The target was a LexA family protein from Ralstonia syzygii.

Target sequence: MNQKSLPLAGERSACPSFTDKQGQYLAFIWAYHLINGRAPAERDMQRFFGVTAPSVHHMVLNLERDGLLRRQAGIARSIELLVDHNCLPVLQPTQTVITSVLRY

Starting binder sequence: EIEKVIKLLEKMLKYYENNDGDISFDEIIDAVKKLTPKSSSVNINVKIMIIVKIFQAIEDGEDKDTVKYYIDLFKELLEKDEQ

Computed backbone of the complex, before any changes:
């Protein structure tokens, strides 16, 4: 059954709730930062997910609104994740990014 | 295990050069997910990202030296995880 030793308020709940798509963006941002030593630009997310610039921007605002990341508007590469990397899902890069380019 | 991933990367590069993309992205991702690092390596996501960067470098028309550089970095990462 459920374990409860402490009040839920203020306890570091191990993982916040987020949608599967939100989780993919969070996992990408973390891994990008680890490899490159800096946050991704929105252009990097467009490329990885194969989506448009408005789609990326709306998702970044969505993540910020939900408290999953912090950023400074107008400053590139300013994203800071607010989610522990242990909470992040396994990345699922889209097959279509690779296959569609190779075919066309 | 690790050698199989490297072999798949090199095979994919060779097939890309010949304009023959036999090996799918999913195959190499699945092979990477099956790696079990001895030192409780943290992050399958890092390995996935590097593979994506290799594919993107090929898509961008980066020269073979650049692609080989990324493959060599991945080999080093895998070897460090094993130790």
């Amino acid at each position: 059954m459920n374990q409860k030793s402490l009040p839920l308020a203020g306890e570091r709940s191990a993982c916040p709730s987020f949608t599967d798509k939100q989780g993919q963006y969070l996992a990408f941002i973390w891994a990008y930062h680890l490899i490159n030593g800096r946050a991704p630009a929105e252009r990097d997310m467009q490329r990885f997910f194969g989506v448009t610039a408005p789609s990326v921007h709306h998702m970044v605002l969505n993540l910020e609104r939900d408290g999953l990341l912090r950023r400074q508007a107008g400053i590139a590469r300013s994203i800071e994740l607010l989610v522990d990397h242990n909470c992040l899902p396994v990345l699922q890069p889209t097959q279509t990014v690779i296959t569609s380019v190779l075919r066309y | 295990e690790i050698e199989k991933v490297i072999k798949l990367l090199e095979k994919m590069l060779k097939y890309y050069e010949n304009n023959d993309g036999d090996i799918s992205f999913d195959e190499i991702i699945d092979a990477v997910k099956k790696l079990t690092p001895k030192s409780s390596s943290v992050n399958i996501n890092v390995k996935i990202m590097i593979i994506v960067k290799i594919f993107q470098a090929i898509e961008d028309g980066e020269d073979k030296d650049t692609v080989k550089y990324y493959i060599d970095l991945f080999k080093e990462l895998l070897e460090k995880d094993e130790q």

All structures and effects described here were computed, and none was measured experimentally.

## Step 1

The starting binder served as the first template (the best design so far) and received I23V+S24E+K53E+Q56N. Of the original residues, only Q56 in helix 3 touched the target consistently, resting against its R47.

The variant was predicted to bind better and became the template. N56 stayed against target R47 and added a backbone hydrogen bond to it, while E53 and loop residues V23 and E24 made no lasting contact. The new bond may have helped, as may the extra negative charge near an arginine, but no edit was tested alone.

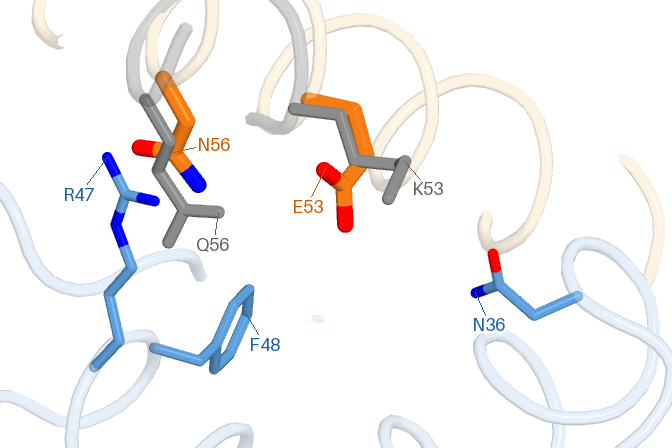
Binder edits Q56N+K53E, with old side chains in gray, new ones in orange and target N36, R47 and F48 in blue. Throughout, dashed lines are the polar contacts of just the one model drawn; only those that persist from model to model count as bonds in the text.

## Step 2

Next came N19G+K34E+V46L+I50A. In helix 3, V46 lay against target W30 and I35, and I50 against I35. Binder N19 (loop) and K34 (helix 2) had no stable partner.

Predicted affinity was higher, and all four edits were kept. L46 reached target A31 and L34 as well as W30 and I35, whereas A50 only grazed I35 and G19 brushed S100 and L102. Binder F55 gained contact with target V97, and binder Y70 met I35 and hydrogen-bonded to N36. Leucine probably covered this hydrophobic patch more fully, and the small alanine may have made room for Y70.

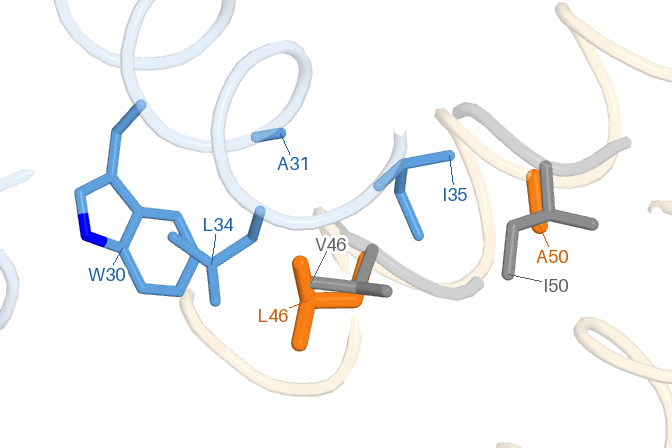
Binder edits V46L+I50A beside target W30, A31, L34 and I35.

## Step 3

T66V replaced a helix 4 threonine that had no regular contact with the target.

Predicted binding was essentially unchanged, so the template stood. The similarly sized valine also stayed clear of the target, which likely explains why losing the hydroxyl mattered little.

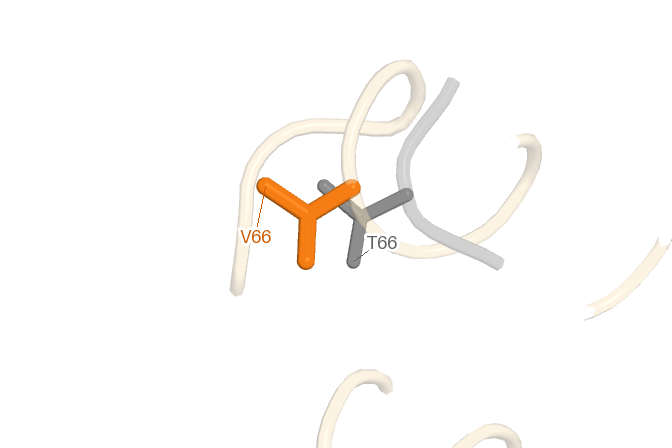
Binder edit T66V, with no target residue near enough to draw.

## Step 4

N45I altered a helix 3 asparagine that hydrogen-bonded to the backbone of target P89 and L91 and sat against V90 and L91.

The edit was predicted to weaken binding severely and was discarded. The variant could not be placed reliably on the target. Isoleucine cannot form side-chain hydrogen bonds, suggesting that the amide had anchored the binder to this target loop in a way that hydrophobic contact could not.

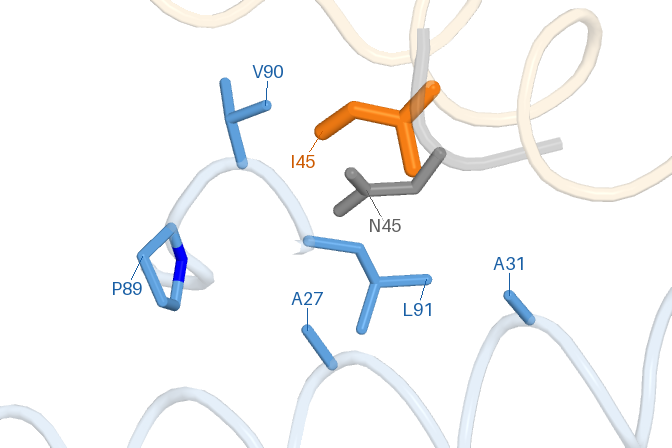
Binder edit N45I overlaid on the earlier design's pose, with target A27, A31, P89, V90 and L91.

## Step 5

G21Q added a side chain to a loop glycine whose contact was a backbone hydrogen bond with target T99.

The variant came out level in the prediction and was not adopted. Q21 had no persistent contact, and binder F55 parted from target V97, so both lost interactions appeared dispensable.

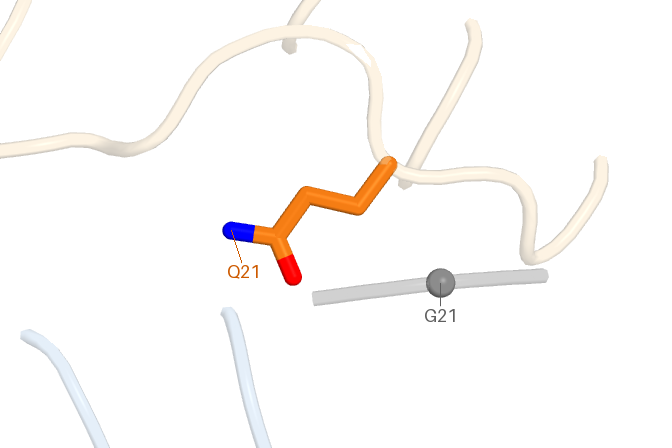
Binder edit G21Q, with the old binder overlaid on the new pose and no target residue near enough to draw.

## Step 6

G19S+E53R+E59Y+D60A changed a loop glycine that skimmed target S100 and L102, together with three acidic residues of helix 3. In the template, E53 now hydrogen-bonded to target N36, and E59 and D60 formed salt bridges with target R47.

Predicted affinity was far lower, and the template was retained. No dependable bound arrangement emerged. Removing both acidic partners of R47 while introducing a positive charge at binder position 53 plausibly spoiled the charge match, although the individual effects could not be separated.

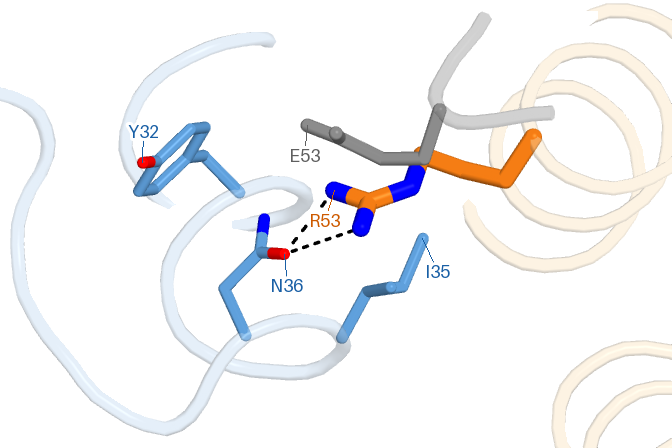
Binder edit E53R near target Y32, I35 and N36.

## Step 7

This step combined V42I+I44N+E59L+G61Y. Along helix 3, V42 touched target W30 and H85, I44 touched target V90, and E59 paired with target R47. Loop residue G61 had no partner.

The combination came out behind in the prediction and was dropped. I42 kept the same neighbors, N44 lost V90, L59 moved to target V101 and Y104, and Y61 remained free. The binder shifted, separating its I29 from target P93 and its S41 from target L88 and V90. A looser hold on this target loop, perhaps caused by the polar N44, may have compounded the loss of the salt bridge.

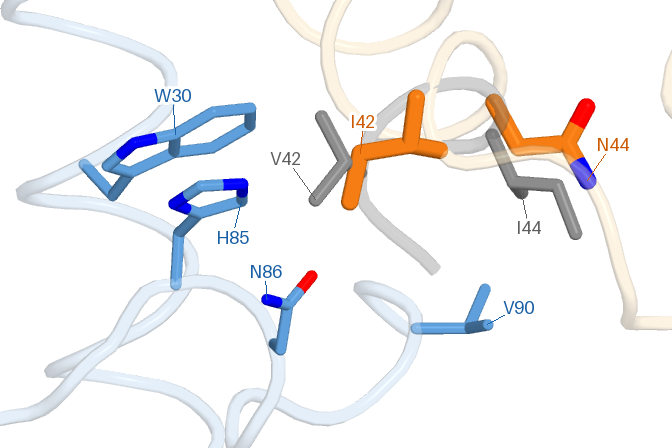
Binder edits V42I+I44N with target W30, H85, N86 and V90.

## Step 8

The edits were N18E+V23L+V52L+L77I. Beforehand, V23 (loop) contacted target T99, V52 (helix 3) contacted target F48, and L77 (helix 4) just reached target I35. N18 (helix 1) had no regular contact.

This variant was predicted to bind worse, leaving the template in place. L52 touched target P93 as well as F48, L23 lost T99, and contacts at positions 18 and 77 were unchanged. The pose moved, and binder S41 no longer rested on target V90. Extra bulk at position 52 may have displaced the helix, though the other edits could have contributed.

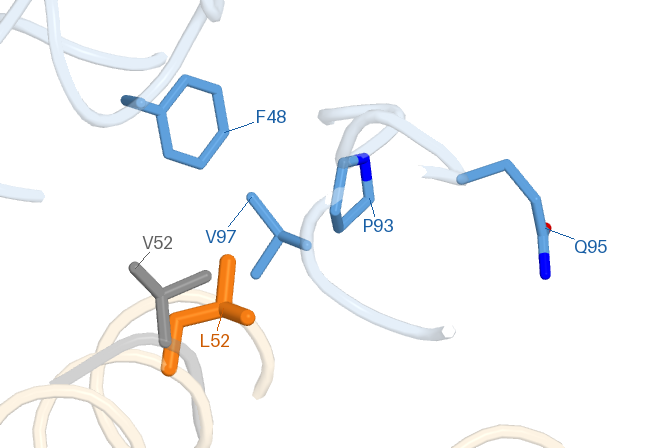
Binder edit V52L among target F48, P93, Q95 and V97.

## Step 9

E17Y put an aromatic ring in place of a helix 1 glutamate that lacked a stable target partner.

Predicted affinity stayed about the same, and the edit was not kept. The tyrosine found no partner either, consistent with a peripheral position. Binder F55 again lost target V97 without evident cost.

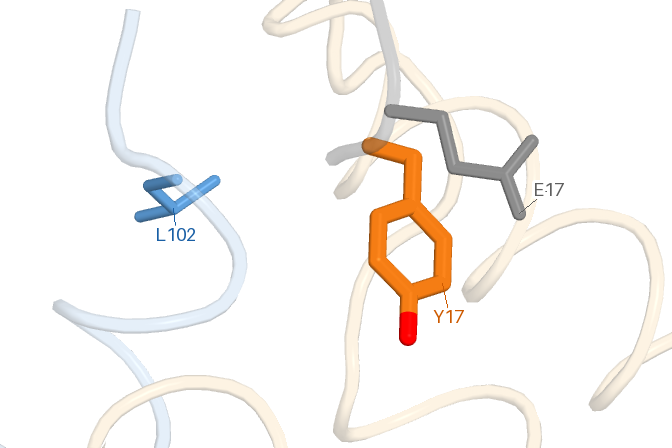
Binder edit E17Y and target L102.

## Step 10

In E17I+D26N+N56S+D60E, the first two positions had no lasting target contact. N56 lay against target R47 and hydrogen-bonded to it, and D60 formed a salt bridge with the same arginine.

The prediction showed no clear difference, and the template was unchanged. S56 preserved the hydrogen bond and E60 the salt bridge, while I17 and N26 remained unengaged. Binder E59 exchanged R47 for target I98, binder D22 replaced F55 on target V97, and binder I44 left target V90. R47 thus seemed to accept different polar partners, and one salt bridge may have sufficed here.

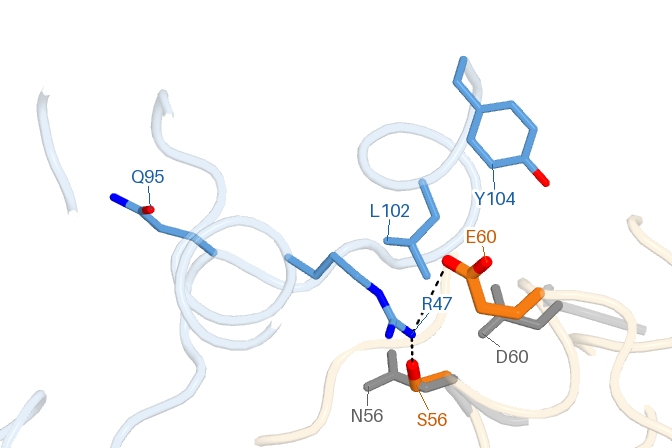
Binder edits N56S+D60E with target R47, Q95, L102 and Y104.

## Step 11

I48V shortened a helix 3 side chain that rested against target L91 and P93.

The edit was predicted to diminish binding and was set aside. V48 scarcely reached L91 and lost P93. The binder repositioned, with its I44 leaving target V90 and its F55 moving from target V97 to V101. Isoleucine's additional carbon probably helped seat the helix against the loop.

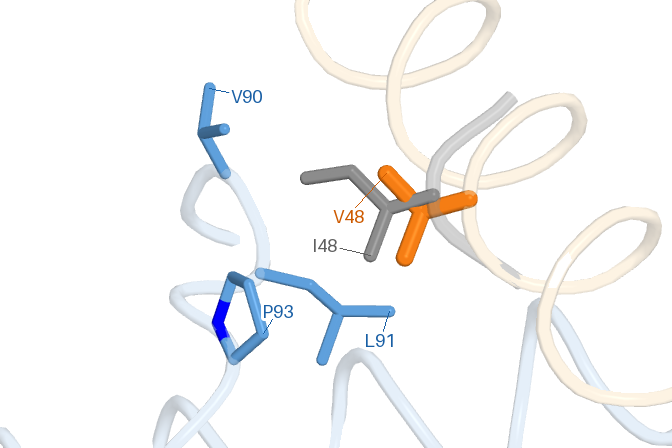
Binder edit I48V beside target V90, L91 and P93.

## Step 12

The template next received E17L+D26R+K33Y+N56D. K33 in helix 2 hydrogen-bonded to target Q92, and N56 to target R47, whereas E17 and D26 had no consistent contacts.

The variant was predicted to bind about equally well and was not carried forward. R26 reached target I98, Y33 met target V90 and hydrogen-bonded to the L91 backbone, and D56 formed a salt bridge with R47. L17 stayed free, and binder F55 lost target V97. The new interactions may simply have offset those they replaced.

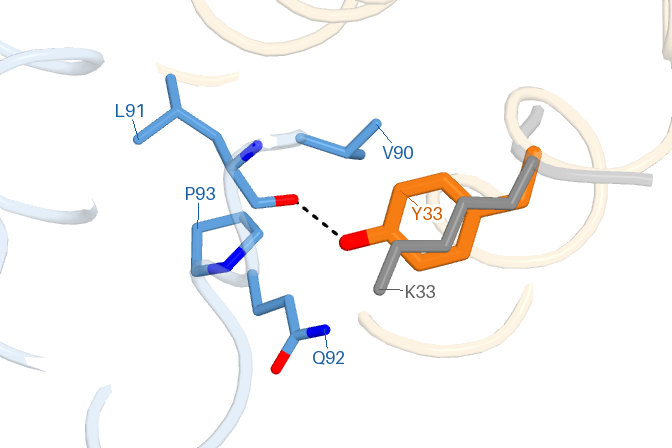
Binder edit K33Y with target V90, L91, Q92 and P93.

## Step 13

S41A removed the hydroxyl from a helix 3 serine that hydrogen-bonded to the backbone of target L88 and touched P89 and V90.

This edit was predicted to strengthen binding and entered the template. A41 retained only the V90 contact, so the contacts did not explain the gain. Alanine's greater preference for helices, or its lower cost of burial, may have outweighed the lost bond.

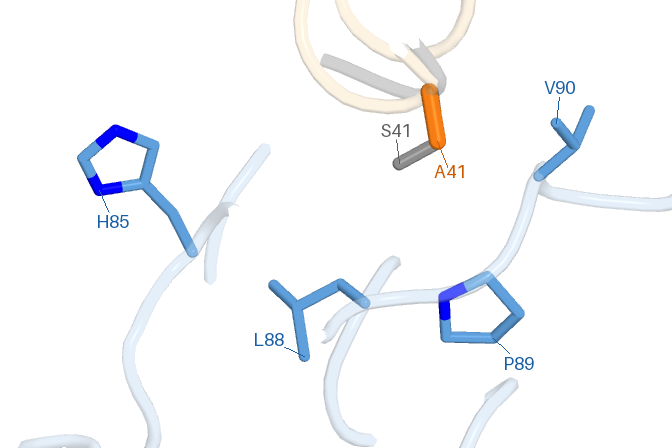
Binder edit S41A near target H85, L88, P89 and V90.

## Step 14

L13I exchanged a helix 1 leucine, which had no sustained target contact, for its isomer.

The variant came out ahead in the prediction and became the template. I13 did not engage the target either. An adjustment of the binder's internal packing is possible, but the contacts offered no explanation.

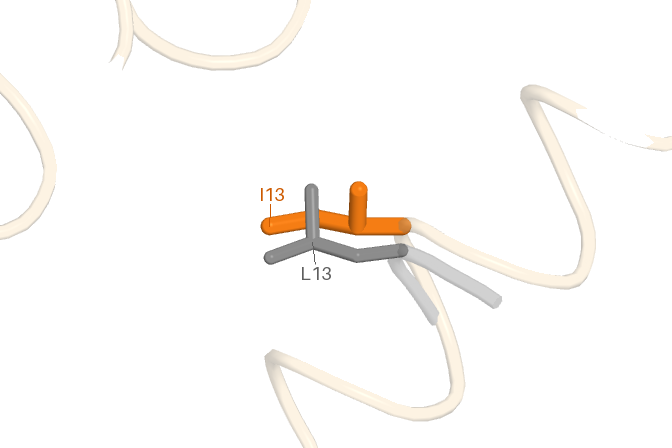
Binder edit L13I, with no target residue close enough to show.

## Step 15

K33Y+V42T+V52S+F55M spanned helices 2 and 3. In this template, K33 grazed target V90, V42 lay against target W30 and H85, V52 met target F48, and F55 had no stable contact.

The variant was predicted to bind much worse and was rejected. Y33 made the same contacts as in step 12, T42 and S52 kept their predecessors' neighbors, M55 was unengaged, and binder Y16 lost target I98. Because K33Y had been tolerated in another combination, the likelier cause was placing hydroxyl groups against the aromatic target residues W30 and F48.

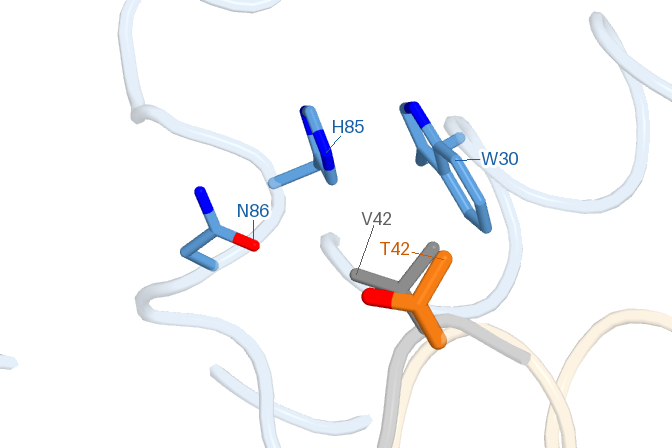
Binder edit V42T beside target W30, H85 and N86.

## Step 16

D20Q+V42L+M49F+E53K changed an unengaged loop aspartate and three helix 3 residues. V42 touched target W30 and H85, M49 nestled among target F28, A31, Y32 and I35, and E53 hydrogen-bonded to target N36.

The combination fell far behind in the prediction and was not kept. It yielded no trustworthy pose. A rigid phenyl ring may not fit where flexible methionine did, and a positive residue at position 53 again accompanied a loss, as in step 6. Neither effect was isolated from the other edits.

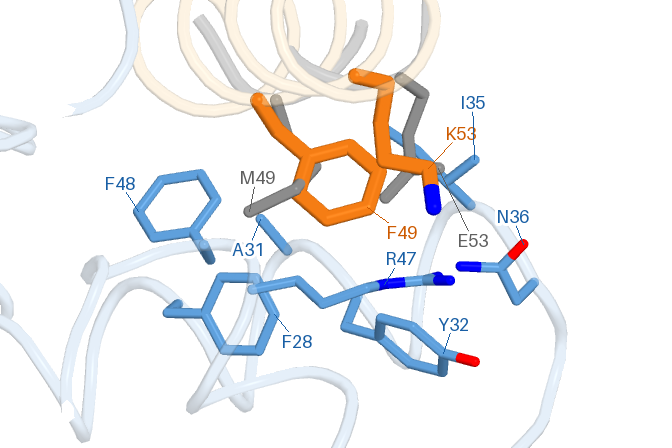
Binder edits M49F+E53K with target F28, A31, Y32, I35, N36, R47 and F48.

## Final design

The best design was the template from step 14, carrying L13I+N19G+I23V+S24E+K34E+S41A+V46L+I50A+K53E+Q56N. It was predicted to bind far better than the starting binder, and its interface was modelled with confidence.

Final binder sequence: EIEKVIKLLEKMIKYYENGDGDVEFDEIIDAVKELTPKSSAVNINLKIMAIVEIFNAIEDGEDKDTVKYYIDLFKELLEKDEQ

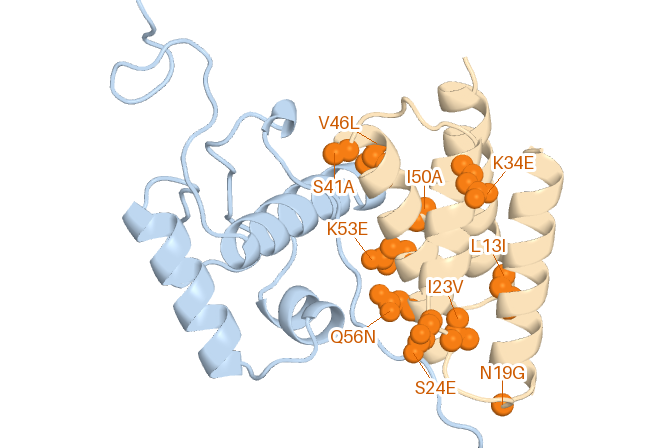
The whole final complex, with the target in pale blue, the binder in pale orange and side chains that differ from the start as orange spheres.

## What the predictions favored

Binder helix 3 carried most of the interface. Single edits gave the clearest preferences, all along the target loop from L88 to P93: asparagine at binder position 45 to bond with the backbone, isoleucine over valine at 48, and alanine over serine at 41.

Combined edits pointed less directly to hydrophobic side chains of matched size against the target's helices. These were binder V42 on target W30 and H85, binder L46 on W30, L34 and I35, binder M49 among F28, A31, Y32 and I35, and binder V52 on F48. Beside this patch, the favored design offered E53 and Y70 as hydrogen-bond partners for target N36. It surrounded target R47 with N56, E59 and D60, where serine or aspartate at 56 and glutamate at 60 were tolerated.

The predictions argued against a hydrophobic replacement for binder N45 or a shorter side chain at 48. More tentatively, they disfavored larger or polar residues at 42 and 52, a polar residue at 44, an aromatic ring at 49, a positive charge at 53, and removal of the acidic groups facing target R47.